# Shaping a nanobody against a Rhodococcus protein

Our starting design was a 112-residue nanobody with no settled place on its target: the modelling could not say reliably how the two sat together. That target was a TIGR03086 family metal-binding protein from an unclassified Rhodococcus, possibly just one domain of it.

Target sequence: MTAPEQIDPRPIYRGATDWVTTLLRAVREDQHTLSTPCDEFDVLELSSHLVGTGGRIIAIAELGSPDSVSPISPDHDADTYARLADRAQQAWADDALLDKSIAGPWGESTGRFALWAYTNEALVHGWDLAVAIGQP

Starting nanobody: EVQLVESGGGLVQAGGSLRLSCVASGIGFNMPRLAWYRQPPGNERDWVATIEGWRTFYADSVKGRFTVSRDNAKNTLYLQMNSLEPEDTATYYCWDMAFEIWGQGTLVTVSS

The predicted pose of the binder on its target:
């Protein structure tokens, strides 16, 4: 990497996942079938996807690949998501992981790139969820 | 009504193979995201495999031995299980994300 000034994504990921946790806690069961701005997902499906991606970022840190973690989860509640977010902070605590080369289906990238991609995932789908359930 | 029905379970000796089926029924059912789970006796339900569109995902404990696939014309999800071990003994369930429904399960017993 020739640009060592790249911003550390870990505090931003923490903030994004704290926000998504708040949103998931606000989801009511009667809202599960509401449409979201994302054509692929209603509220329930989006919640399931968010929990899945929360687990996959941990697998990247610990195993070098997300492939052993399902992209969807029947356990899609806020407490599950919050526990995964806390584990992700612990799993990514080693600064060296940010510059470590990761091989995946998208090709070779860095841990920094992966964590930014998952941060963007949390923010974009957090917005989709917030709109669908009427939260700020 | 959308329903998931698993079949193909049974008693098999270690090293053997089984193929499980999960048939979905209901008007307009489309299965973009489906998974297999298993519940060993006296234990919690564990994830086995997921199919999402054309992509497949496997738990480490079954990778290389199990293959998930589907036949969209028949609304059927399959789990091919090879090199079975006694630790694979469980009730196997299919799950659909979109409808958040589970099948009734099919028992697989692997004897030594």
């Amino acid at each position: 990497m020739t640009a060592p000034e790249q911003i550390d994504p870990r505090p931003i990921y923490r903030g994004a996942t704290d926000w998504v946790t708040t949103l998931l806690r606000a989801v009511r069961e009667d809202q599960h079938t509401l449409s979201t701005p994302c054509d692929e997902f209603d509220v329930l499906e989006l919640s399931s996807h968010l929990v899945g991606t929360g687990g996959r970022i941990i697998a990247i840190a610990e195993l070098g690949s997300p492939d052993s973690v399902s992209p969807i989860s029947p356990d899609h509640d806020a407490d599950t998501y919050a526990r995964l977010a806390d584990r992700a902070q612990q799993a990514w605590a080693d600064d060296a992981l940010l510059d470590k080369s990761i091989a995946g289906p998208w090709g070779e990238s860095t841990g920094r790139f992966a964590l930014w991609a998952y941060t963007n995932e949390a923010l974009v789908h957090g917005w989709d969820l917030a709109v669908a359930i009427g939260q700020p | 009504e959308v329903q998931l029905v698993e079949s193909g379970g049974g008693l098999v000796q270690a090293g053997g193979s089984l193929r499980l089926s999960c048939v979905a029924s209901g008007i307009g059912f489309n299965m973009p995201r489906l998974a297999w789970y298993r519940q060993p006796p006296g234990n919690e339900r564990d994830w086995v495999a997921t199919i999402e569109g054309w992509r497949t995902f496997y738990a480490d404990s079954v990778k290389g031995r199990f293959t998930v696939s589907r036949d969209n014309a028949k609304n059927t999800l399959y789990l091919q299980m090879n090199s079975l071990e006694p630790e694979d003994t469980a009730t196997y369930y299919c799950w659909d994300m979109a409808f958040e429904i589970w099948g009734q399960g099919t028992l697989v017993t692997v004897s030594s």

Every structure and binding effect here was computed rather than measured, so however plausible, each is only a prediction. Residues are numbered sequentially along each chain, not by an antibody scheme. A script chose the mutations, and each design was built on and compared with the best so far, which we'll call the baseline.

## 1. E100L

We began in the nanobody's CDR3 loop with E100L, and predicted binding was reduced. An acidic side chain became a hydrophobic one, but neither version had a reliable placement, so no contacts could explain the loss.

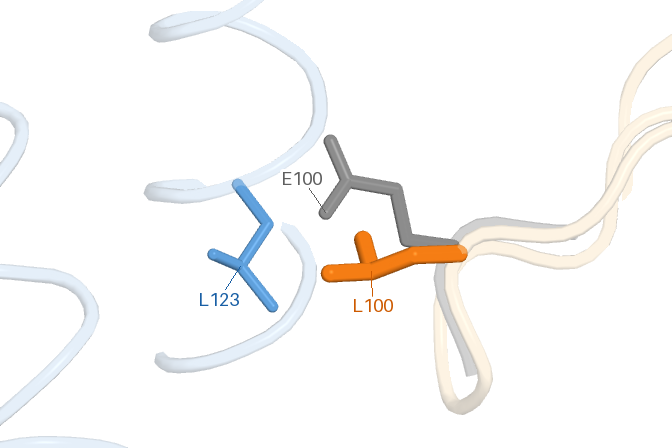
E100L near target Leu123, with the old binder laid onto the new pose, the old side chain gray, the new one orange and the target's residues blue. Each close-up shows one of several predicted models, with close polar atoms joined by dashes; the description keeps to bonds found in a majority of the models.

## 2. A98I

With A98I, also in CDR3, computed binding went down. Isoleucine offered more nonpolar surface than alanine, yet the nanobody's position remained uncertain, leaving the cause open.

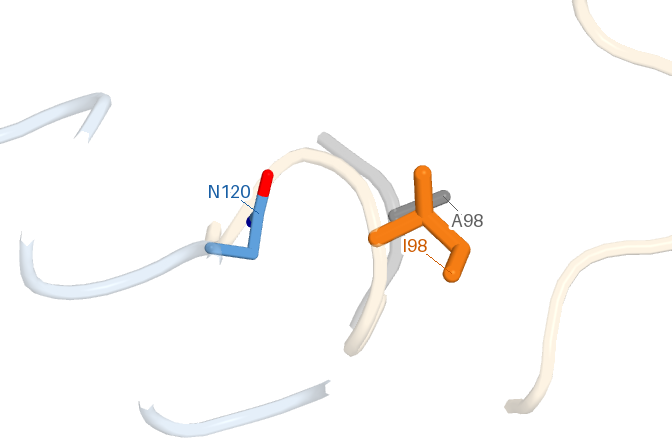
A98I near target Asn120, with the old binder laid onto the new pose.

## 3. M97N

Next door, M97N made the modelled interaction weaker. A flexible, greasy side chain gave way to a short polar one, again without a trustworthy complex to interpret.

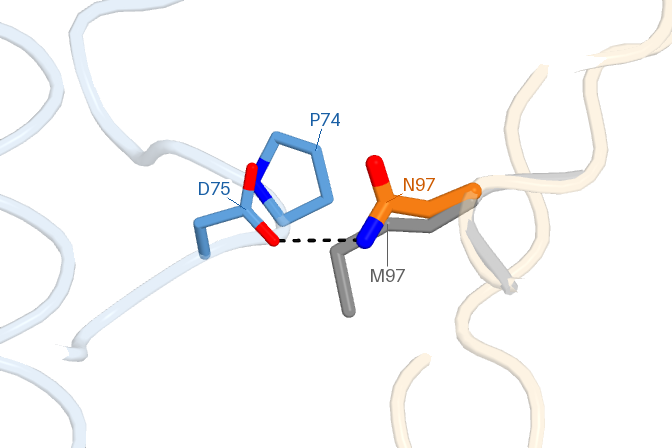
M97N near target Pro74 and Asp75, with the old binder laid onto the new pose.

## 4. W95Y

W95Y, at the base of CDR3, was inferior by the score. Tyrosine kept the position aromatic but shrank the ring system. The placement was still unresolved, and the starting design remained our baseline.

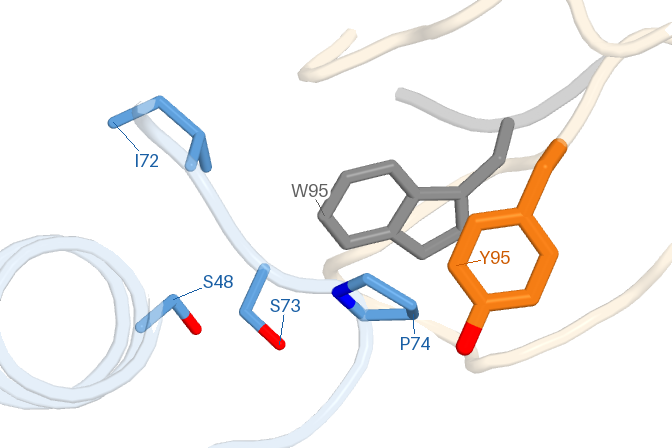
W95Y with target Ser48, Ile72, Ser73 and Pro74.

## 5. E100N

Back at position 100, E100N improved predicted binding. Now we had a pose to read, with the nanobody's Asn100 resting against Leu44 on a target helix.

This part of the target is rich in acidic residues, so shedding a negative charge may have helped. But leucine had removed that charge too, which suggests that asparagine's small size or polarity also mattered. E100N was carried forward.

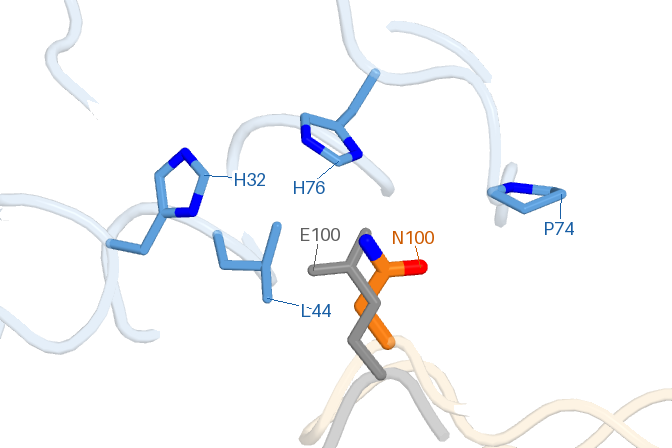
E100N with target His32, Leu44, Pro74 and His76.

## 6. A98R

Then came A98R, and computed binding went up sharply. The nanobody's Ala98 had only grazed target Leu44 and Glu45. Arg98 lay against Glu45 and formed a salt bridge with it.

Since isoleucine had not helped here, albeit in an earlier background, the likely benefit was a positive charge on a side chain long enough to reach the acid. This design became the baseline.

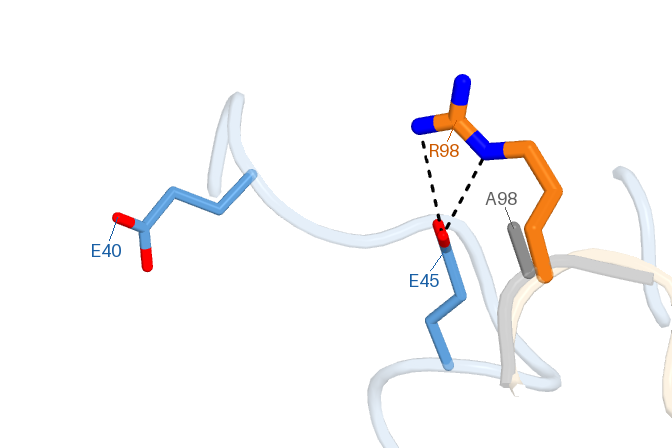
A98R with target Glu40 and Glu45.

## 7. R33L, E52F and F57W

This design combined R33L in CDR1 with E52F and F57W in CDR2, and the modelled interaction got much weaker. The nanobody's Arg33 had bridged to target Glu40 and leaned on Phe41 and Ile72, whereas Leu33 held no lasting contact. Glu52 had touched target Pro71, but Phe52 met Glu40, Phe41 and Glu45 instead. Trp57 kept the Pro71 contact of Phe57 and lost the one with target Arg56.

The pose shifted as well. The nanobody's Met97 left target Phe41 and Ser48, while its Asp60 made a backbone hydrogen bond with target Asp67, bringing like charges together. Trading a salt bridge for hydrophobic bulk beside acids may have been costly, but we couldn't blame any one mutation. None was kept.

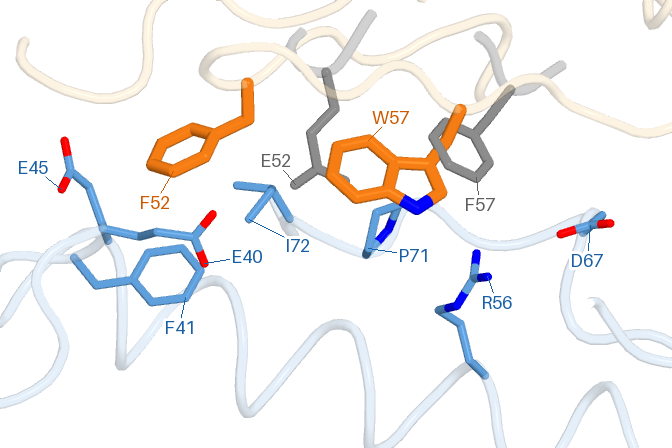
E52F and F57W with target Glu40, Phe41, Glu45, Arg56, Asp67, Pro71 and Ile72.

## 8. M97L

M97L, in CDR3, was superior by the score. The nanobody's Met97 had touched target Phe41, Glu45, Ser48 and Ile72, and Leu97 kept all but Phe41. Nearby, the nanobody's Arg33 gained a salt bridge to Glu45, while Arg98 no longer lay closely against that residue.

So a design could improve even as the mutated residue touched less. Perhaps the more compact leucine filled the space while letting its neighbours settle. We carried it forward.

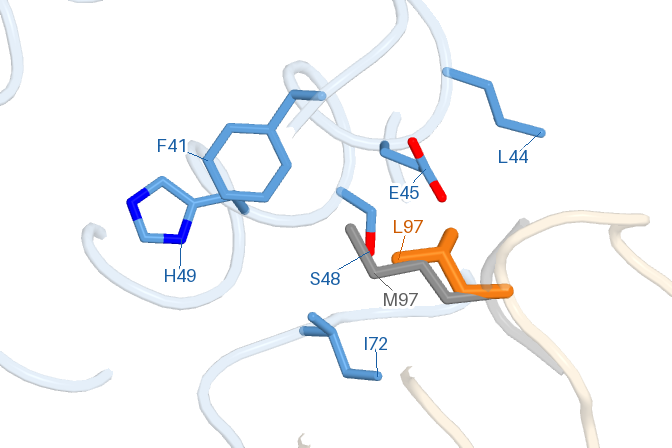
M97L with target Phe41, Leu44, Glu45, Ser48, His49 and Ile72.

## 9. E52T

With E52T in CDR2, predicted binding was greatly reduced. The nanobody's Glu52 had rested on target Pro71, and the shorter Thr52 only brushed Ile72. Elsewhere on the nanobody, Thr50 lost target Pro71 and Asn100 lost Leu44.

There were gains too: its Trp47 reached Pro71, and Arg33 pressed against Glu45 and hydrogen-bonded to the Glu40 backbone. Threonine may have left a gap in this pose, though the contacts hardly explained so large a drop. The baseline kept Glu52.

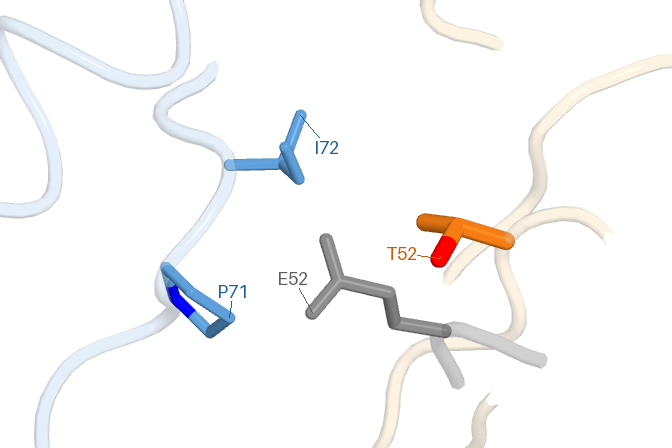
E52T with target Pro71 and Ile72.

## 10. R33I, E52T and G53K

The next design joined R33I in CDR1 to E52T and G53K in CDR2, and the modelled interaction got stronger. The pose moved. The nanobody's Ile33 gave up arginine's salt bridge but nestled against target Phe41, Glu45 and Ile72. Thr52, replacing the glutamate that had touched Pro71, hydrogen-bonded to target Glu40 and fitted against it, Phe41 and Ile72.

Gly53 had made no persistent contact. Lys53 lay along target Glu40 and engaged Asp39 through both a salt bridge and a hydrogen bond to its backbone. The nanobody's Trp54 and Arg55 also reached Glu40, the arginine through a salt bridge, and Trp47 moved from target Ser68 to Pro71. Its Tyr37 lost target Pro74, and Thr50 lost a hydrogen bond to Ser70.

Notice that the threonine that had hurt on its own now belonged to a better design, probably because the new pose gave it partners. The credit went to the combination, and all three mutations entered the baseline.

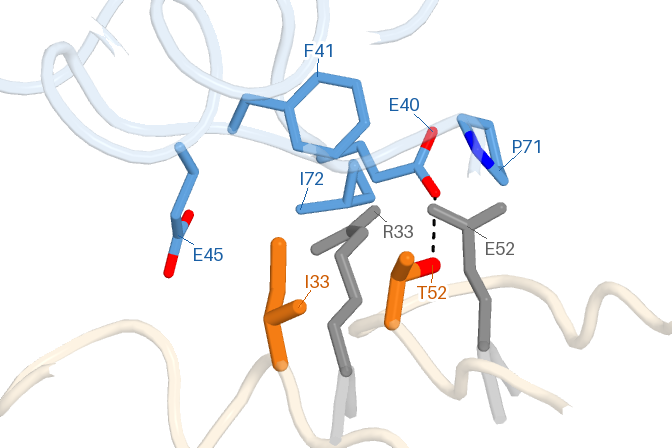
R33I and E52T with target Glu40, Phe41, Glu45, Pro71 and Ile72.

## 11. Y58R

Y58R, in CDR2, left predicted binding essentially unchanged. Tyrosine and arginine alike only skimmed target Asp67, although the nanobody's Arg55 drew closer to Glu40. A positive charge near an acid apparently offered little without a real pairing. Tyr58 stayed.

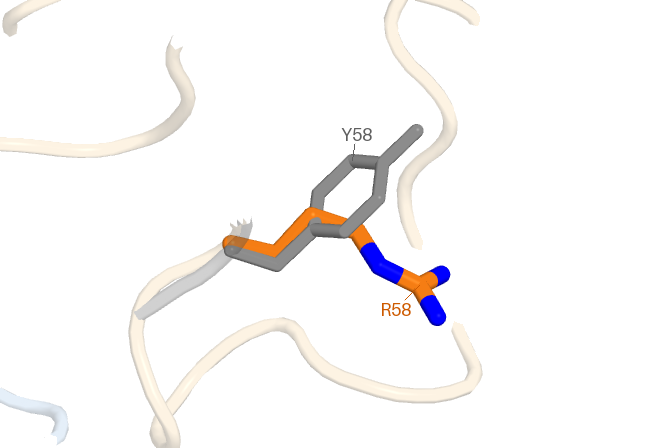
Y58R, with no target residue close enough to be drawn.

## 12. I33R

I33R restored the original CDR1 residue, and computed binding went down. The nanobody's Arg33 bridged to target Glu45 and hydrogen-bonded to the Glu40 backbone, but lacked isoleucine's contacts with Phe41 and Ile72. The nanobody's Lys53 also lost its hydrogen bond to the Asp39 backbone, while Trp54 gained one to Asp39 and Asp60 gained one to target Ser65.

This reversal isolated position 33. With Thr52 and Lys53 present, covering the hydrophobic patch seemed worth more than the added polar bonds, and Ile33 remained.

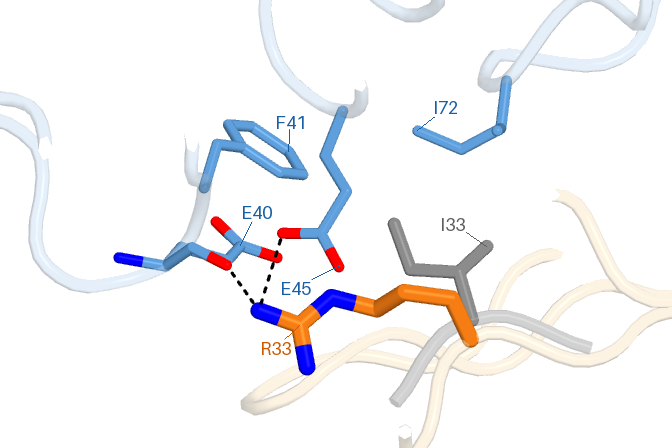
I33R with target Glu40, Phe41, Glu45 and Ile72.

## 13. P32L, Y58N and R98G

P32L in CDR1, Y58N in CDR2 and R98G in CDR3 were together far inferior by the score. The nanobody's Pro32 and Tyr58 had only light contacts, with target Glu45 and Asp67 respectively, and their replacements lost even those. Arg98 had been bridging to target Asp42 and Glu45 and lying against Leu44, whereas Gly98 merely grazed Leu44.

The nanobody's Thr52 also loosened from Glu40 and Phe41, and Lys53 lost its bond to the Asp39 backbone. Given the earlier gain from A98R, losing arginine was the leading suspect, but this design couldn't separate the three. The baseline stood.

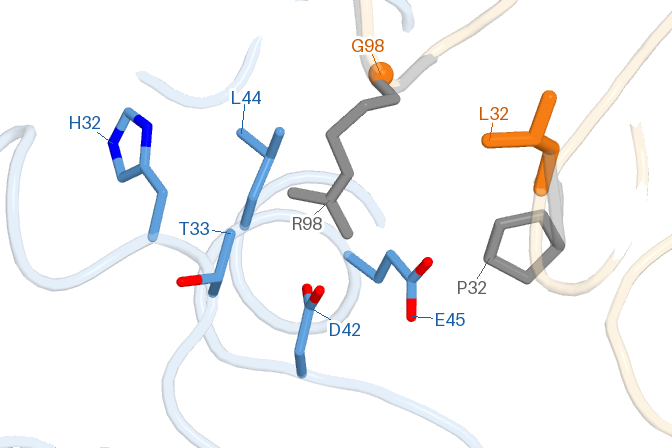
R98G and P32L with target His32, Thr33, Asp42, Leu44 and Glu45.

## 14. L97F

When L97F put a ring into CDR3, the modelled interaction got weaker. The nanobody's Leu97 had been touching target Glu45 and Ser48, and Phe97 added Leu44 and Ile72. The extra contacts didn't explain the decline, though a rigid ring may have fitted less comfortably. We kept leucine.

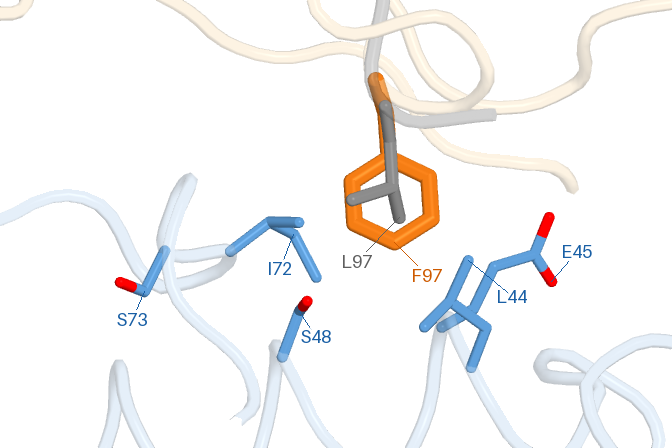
L97F with target Leu44, Glu45, Ser48, Ile72 and Ser73.

## 15. F57Q

After F57Q in CDR2, computed binding held about level. Glutamine rested on target Pro71 as phenylalanine had, while the nanobody's Thr52 slipped off Phe41 and Lys53 lay less closely on Glu40. That Pro71 contact apparently didn't require an aromatic ring. With no clear gain, Phe57 was retained.

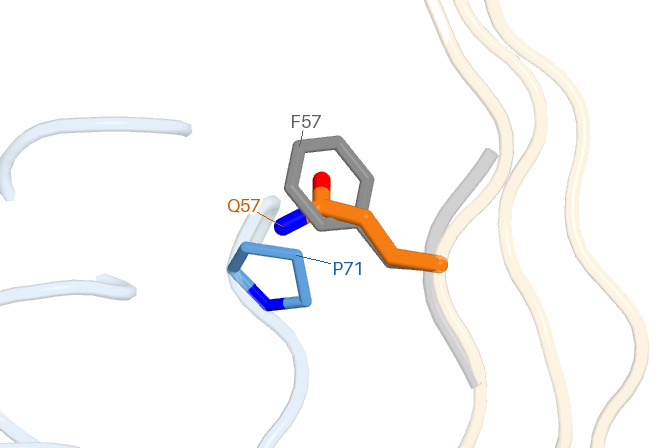
F57Q with target Pro71.

## What this target wants

The best design overall was the tenth, carrying R33I, E52T, G53K, M97L, A98R and E100N. Its predicted binding was greatly improved over the start, and its interface was modelled with confidence.

Final nanobody: EVQLVESGGGLVQAGGSLRLSCVASGIGFNMPILAWYRQPPGNERDWVATITKWRTFYADSVKGRFTVSRDNAKNTLYLQMNSLEPEDTATYYCWDLRFNIWGQGTLVTVSS

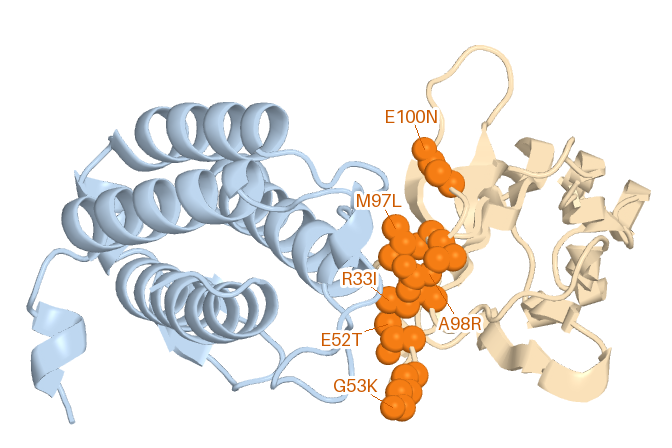
The whole final complex, with the target pale blue, the binder pale orange and the side chains that differ from the start as orange spheres.

The predictions favored positive charges that actually reached the target's acids. The nanobody's Arg98 paired with Asp42 and Glu45, the best-supported case, while Lys53 paired with Asp39 and Arg55 with Glu40. In the framework, Lys63 bridged to target Asp67, perhaps offsetting the like charge of the nanobody's Asp60.

They also favored medium-sized aliphatic side chains: Ile33 against target Phe41 and Ile72, and Leu97 against Glu45 and Ser48. The nanobody's Trp47, Thr50, Phe57 and Trp95 covered the target loop from Val69 to Pro74, and Trp54 lay on Asp39 and Glu40. Small polar residues suited position 100, though Asn100 was not among the final contacts, and position 52, though only alongside Ile33 and Lys53.

What they disfavored was a ring or a short polar side chain at 97, leucine at 100, shrinking Trp95 and, probably, giving up Arg98. Positions 57 and 58 tolerated the single mutations tried. Above all, the predictions favored side chains that suited both their neighbours and the pose over simply adding bulk or charge.